Designing a minibinder against the HicA toxin of Fibrobacter

The site on this HicA toxin, part of a toxin-antitoxin system, posed a problem of mixed chemistry. Across a helix, a strand and nearby loops, leucines, isoleucines and aromatic rings lay beside arginines and asparagines. A binder had to cover the greasy surfaces without stranding polar groups away from water. Nothing was tested at the bench: every structure and every effect on binding came from a computer model.

Target sequence: MFYFSKNREINDFCNELVNSHLWEYSRRGKHISIKRTIKETTLNLTVPTTPSDPDAALRFRNKYRRLIRQYLIDNNIISA

Starting binder sequence: SEEEEETDLKFILKMVLMQFGDPDNKKKKELIKKVVKIIMNPKLSKEEKEKALLSDKNKERIKAALGEDNEDKVKEFQEILIKILNQ

Folding the sequences together gives this model.
Amino acid sequence: MFYFSKNREINDFCNELVNSHLWEYSRRGKHISIKRTIKETTLNLTVPTTPSDPDAALRFRNKYRRLIRQYLIDNNIISA
Amino acid sequence: SEEEEETDLKFILKMVLMQFGDPDNKKKKELIKKVVKIIMNPKLSKEEKEKALLSDKNKERIKAALGEDNEDKVKEFQEILIKILNQ
Repeated sequence: MFYFSKNREINDFCNELVNSHLWEYSRRGKHISIKRTIKETTLNLTVPTTPSDPDAALRFRNKYRRLIRQYLIDNNIISA
Repeated sequence: SEEEEETDLKFILKMVLMQFGDPDNKKKKELIKKVVKIIMNPKLSKEEKEKALLSDKNKERIKAALGEDNEDKVKEFQEILIKILNQ
């Protein structure tokens, strides 16, 4: 289990991804990310470590969904 | 390696299913398991794999996993599976 965020929902979501789906914890200075390499593509998502707003977890999940959707479009798996 | 291909395939299928809304986790897991078994089967030709993915049996699994009876939406999902197979 890694520490990603002060926000419990974000932290639990990121740990689920690392623990079960070959996502990797990455830290560069103060910035924490999750990364996943599929063949030659590296998906990367910066994790908000100390978000102050009540919708932070929803916004992070939406960023994750958009990242995944773009990957699927770029690989011609789904249509834009 | 085959293990890496299977893991990547499972990830892609999960991500596609995520695009189709709020799932029954058991039915989605069962669908993923069956689709992986078809795509990764070395005894099936590409044409046989396509036929299996488009089969009525697989259509029913898709309906159950999506909670969706709309034939156009189910057909859309089957087309996505064919695209994944051809990757």

The 87-residue binder initially met the target mainly through helix 1, where its D8 formed a salt bridge with target R36. Helix 5 and the final residue reached the target's N75, I77 and I78. Each candidate carried one edit to the incumbent, the best design up to that point.

1. When it came to F to K at position 11, predicted binding got far worse. Binder F11, in helix 1, had nestled against target W23, R36, I38 and L43. With lysine, the model could not place the binder reliably. Removing a broad nonpolar ring and introducing a positive charge near R36 probably both hurt. The starting design remained the incumbent.

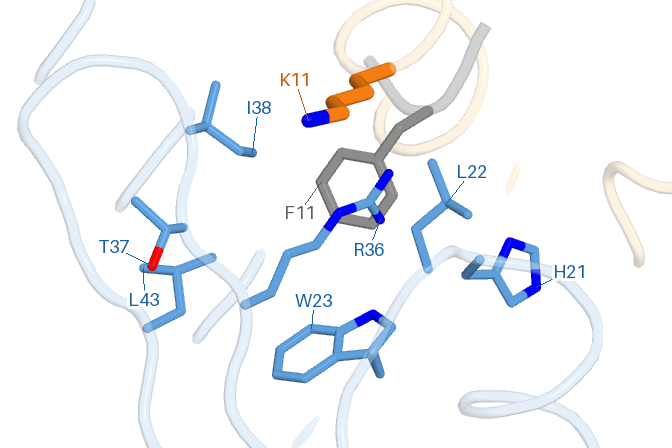
F to K at position 11 near target W23, R36, I38 and L43, with the old side chain gray, the new one orange and target residues blue. Throughout, dashed lines are the polar contacts of just the one model drawn; the discussion ignores those that don't recur across predictions.

2. The candidate with I to F at position 84 showed a loss in predicted affinity. Binder I84, in helix 5, had rested against target I77, whereas phenylalanine made no lasting contact with the target. Both are hydrophobic, so shape was the likely difficulty. The edit was dropped.

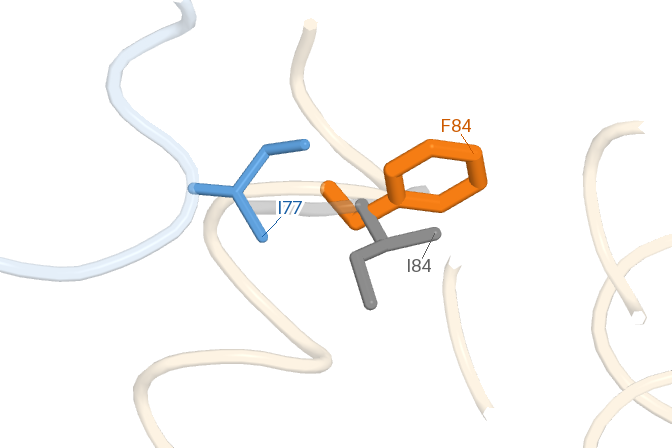
I to F at position 84, beside target I77.

3. Next came A in place of I at position 80, and modelled binding improved. This helix 5 residue had touched target I78; as alanine it touched I77. The smaller, helix-friendly side chain may have let the binder settle more comfortably against that loop. This candidate became the incumbent.

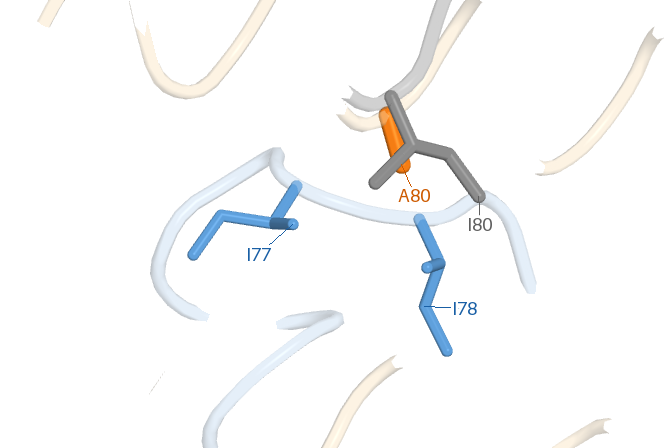
I to A at position 80, with target I77 and I78.

4. Changing F to Q at position 11 was predicted to make the binder hold the target less well. Glutamine kept target R36 and reached L22, but gave up W23, I38 and L43. Target I38 also lost binder D8 while gaining binder M15. A neutral amide apparently could not replace the ring's hydrophobic surface, and F11 stayed.

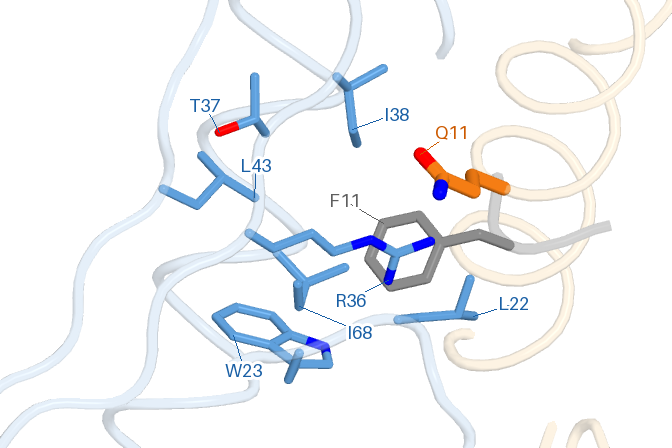
F to Q at position 11, among target L22, W23, R36, I38 and L43.

5. Against the incumbent, M to R at position 15 was far weaker in the prediction. Binder M15, in helix 1, had lain on target I68 and L72. Arginine kept I68 and hydrogen-bonded to target Y64, but left L72. Binder F11 also lost target W23 and L43, and binder M18 lost Y64. The new bond probably could not repay the cost of a bulky, charged group on this greasy face. The edit was discarded.

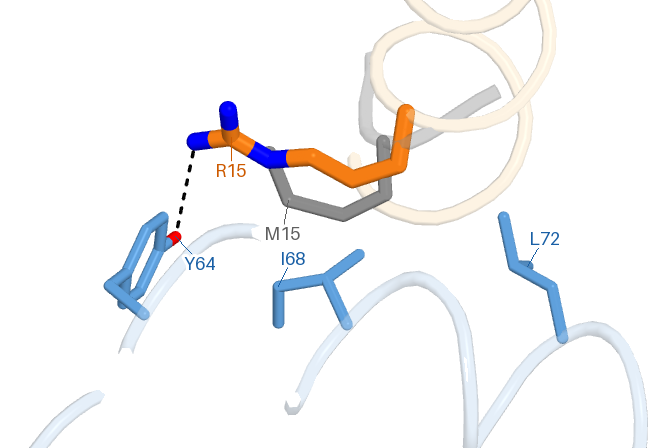
M to R at position 15, facing target Y64, I68 and L72.

6. With M to Q at position 15, the binder was expected to bind more tightly. Glutamine kept target I68 and left L72, while binder Q19 gained a hydrogen bond to target R69 and contact with I78. Binder F11 and M18 lost the same partners as with arginine, so those losses alone could not explain the previous result. An uncharged side chain near methionine's size may have allowed helix 1 to reseat favorably. This candidate took over as the incumbent.

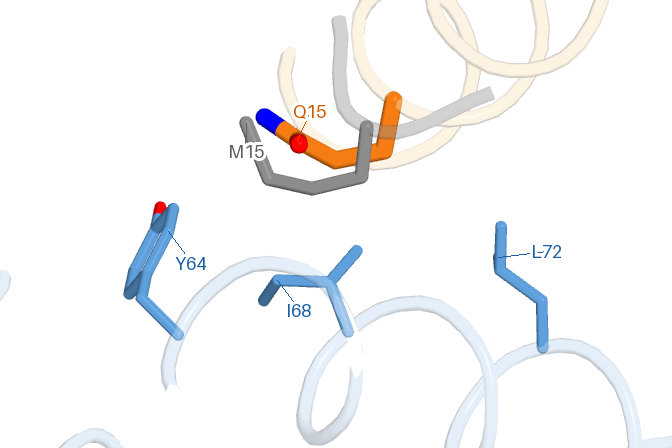
M to Q at position 15, facing target Y64, I68 and L72.

7. As for K to L at position 83, computed binding got much worse. Binder K83, in helix 5, by then touched target N76 and I77, and leucine did too, so the contacts did not explain the drop. Perhaps the position needed a long, flexible chain with a charged tip that could stay in water. K83 was retained.

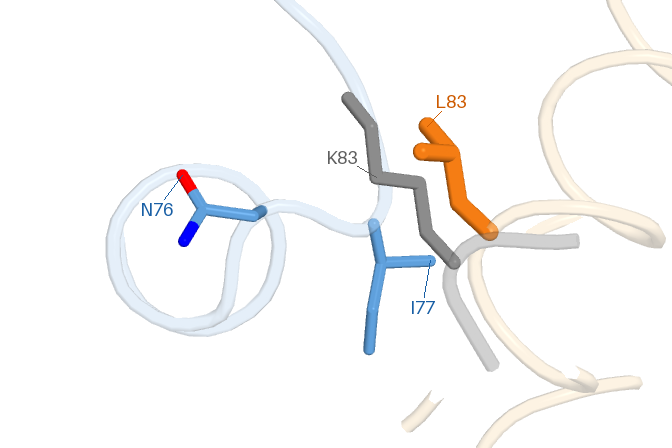
K to L at position 83, next to target N76 and I77.

8. The candidate with Q to Y at position 87 showed a gain in predicted affinity. The binder's last residue had hydrogen-bonded to the backbone of target N75. Tyrosine instead lay against target K39, N75 and I77, with a backbone hydrogen bond to K39 and a hydrogen bond to Y71. In helix 1, binder I12 gained target I77 and binder V16 gained I78. A ring with a polar tip plausibly suited this mixed surface, and the candidate became the incumbent.

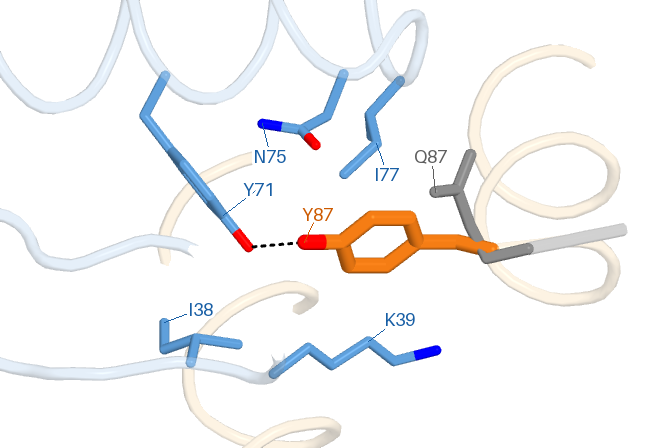
Q to Y at position 87, with target K39, Y71, N75 and I77.

9. The next edit was K to R at position 83, and modelled binding held about level. Arginine touched target N76 and I77 as lysine had. Set beside the leucine result, this suggested that length or positive charge mattered more than the exact end group. The incumbent kept its lysine.

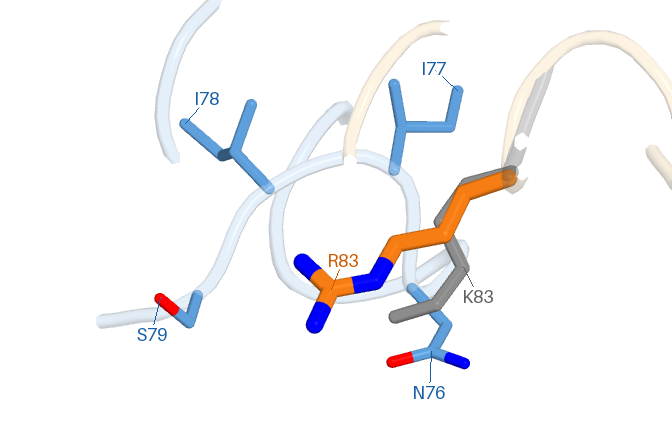
K to R at position 83, near target N76 and I77.

10. Changing V to A at position 35 made little difference to predicted binding. Neither side chain, in binder helix 2, made sustained contact with the target, which probably explained the tolerance. Binder I12 lost target I77 without evident cost. The edit was not adopted.

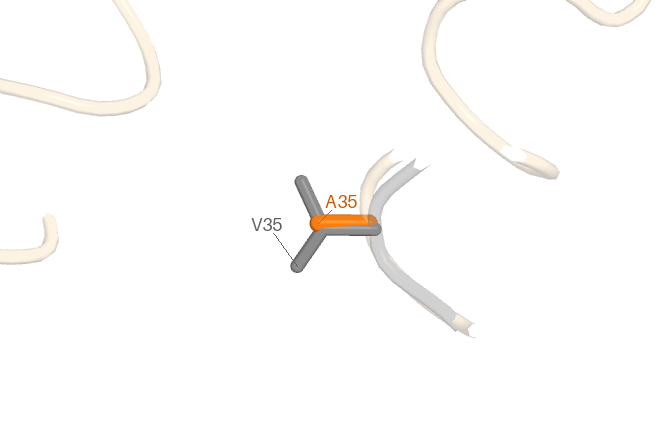
V to A at position 35, with no target residue near enough to draw.

11. Compared with the incumbent, V to I at position 16 was weaker in the model. Binder V16, in helix 1, had fitted against target L72 and I78. Isoleucine kept only I78, and binder Q19 lost its own contact with that residue. Even one extra carbon seemed to crowd the fit, so V16 stayed.

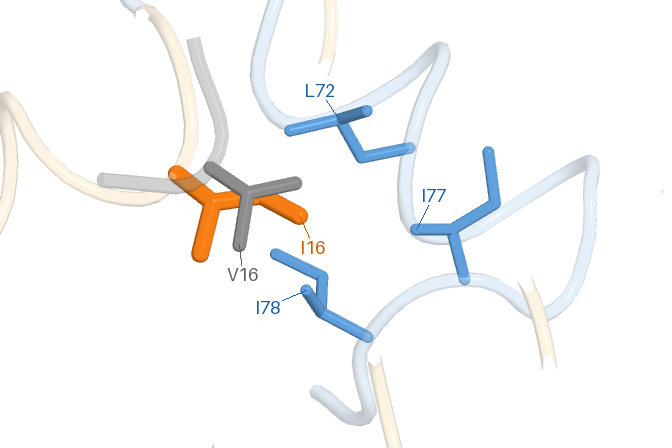
V to I at position 16, by target L72, I77 and I78.

12. With F to V at position 11, the binder was expected to bind far less tightly. In the incumbent, F11 lay against target R36, I38 and I68; with valine, no dependable bound arrangement emerged. Hydrophobicity alone was apparently insufficient without the ring's reach and breadth. The edit was set aside.

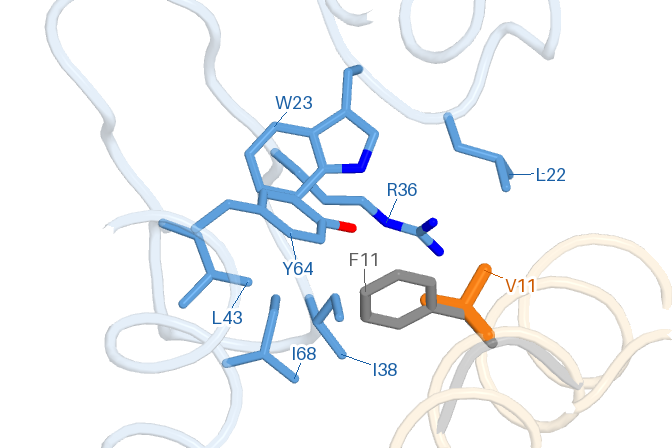
F to V at position 11, overlaid on the earlier design's pose among target R36, I38 and I68.

13. When it came to Q to W at position 19, predicted binding got worse. Binder Q19, in helix 1, had hydrogen-bonded to target R69 and touched I78. Tryptophan merely leaned on R69. Glutamine's amide oxygen can accept a hydrogen bond from arginine, and the larger indole probably offered too little in exchange. The incumbent stood.

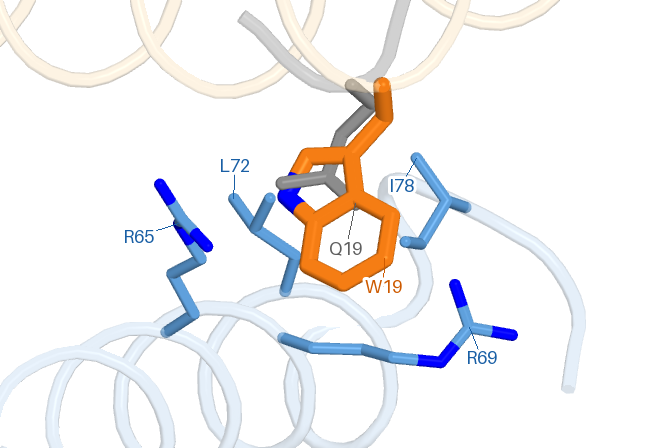
Q to W at position 19, near target R69 and I78.

14. The candidate with K to E at position 26 showed essentially no change in predicted affinity. This helix 2 position had no persistent target contact before or after, so the reversed charge was presumably too remote to matter. The edit was not carried forward.

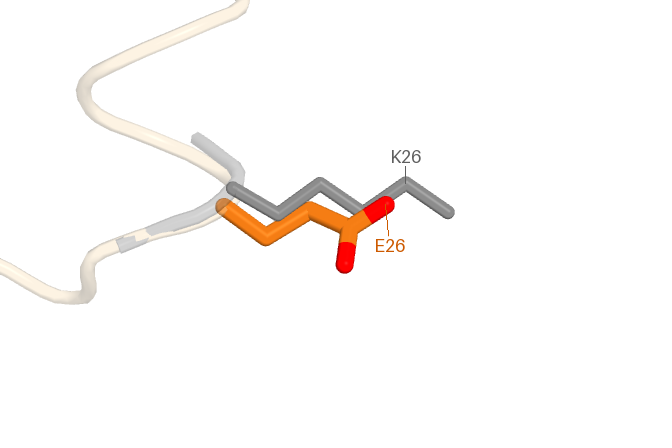
K to E at position 26, with no target residue within drawing range.

15. Then came F to Y at position 11, and modelled binding worsened. Tyrosine kept target I38, touched H21 and hydrogen-bonded to W23 and Y64, but left R36 and I68. Binder I12 also lost target I77. Satisfying the hydroxyl may have drawn the ring out of its better seat. F11 was kept.

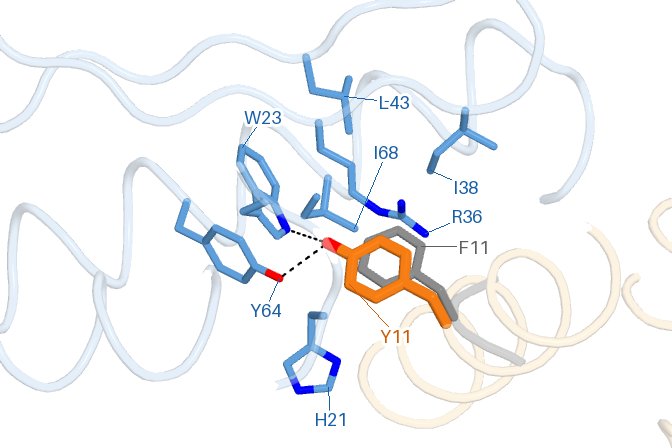
F to Y at position 11, among target H21, W23, R36, I38, Y64 and I68.

16. Changing I to Y at position 12 was predicted to make binding far poorer. Binder I12, in helix 1, had rested on target I77, and with tyrosine the model found no convincing complex. The larger, more polar side chain probably did not fit there. The incumbent was unchanged.

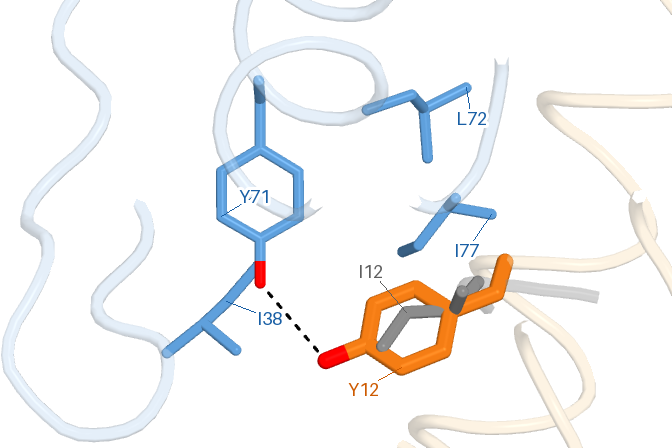
I to Y at position 12, near target I38, Y71, L72 and I77.

The best design overall carried I to A at position 80, M to Q at position 15 and Q to Y at position 87. Its interface was modelled with confidence, and its predicted binding was far better than the starting design's.

Final binder sequence: SEEEEETDLKFILKQVLMQFGDPDNKKKKELIKKVVKIIMNPKLSKEEKEKALLSDKNKERIKAALGEDNEDKVKEFQEALIKILNY

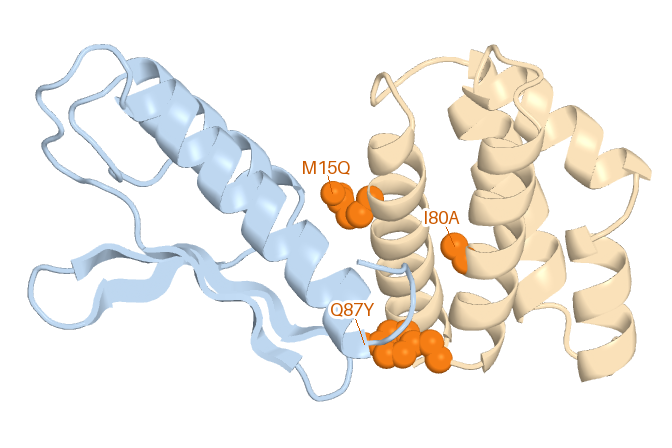
The final complex, with the target pale blue, the binder pale orange and side chains that differed from the start as orange spheres.

The predictions favored a binder anchored by helix 1, with phenylalanine at position 11 against target R36, I38 and I68, and modest aliphatic side chains at 12 and 16 against target I77, L72 and I78. Glutamine suited position 15, on target I68, and position 19, bonded to target R69. Binder T7 on target L22 and the salt bridge from binder D8 to target R36 persisted, though neither position was varied. At the binder's other end, the model preferred alanine at 80, lysine or arginine at 83, isoleucine at 84 and tyrosine at 87. It argued against smaller or more polar replacements for F11, added bulk at 12, 16, 19 or 84, arginine at 15 and leucine at 83.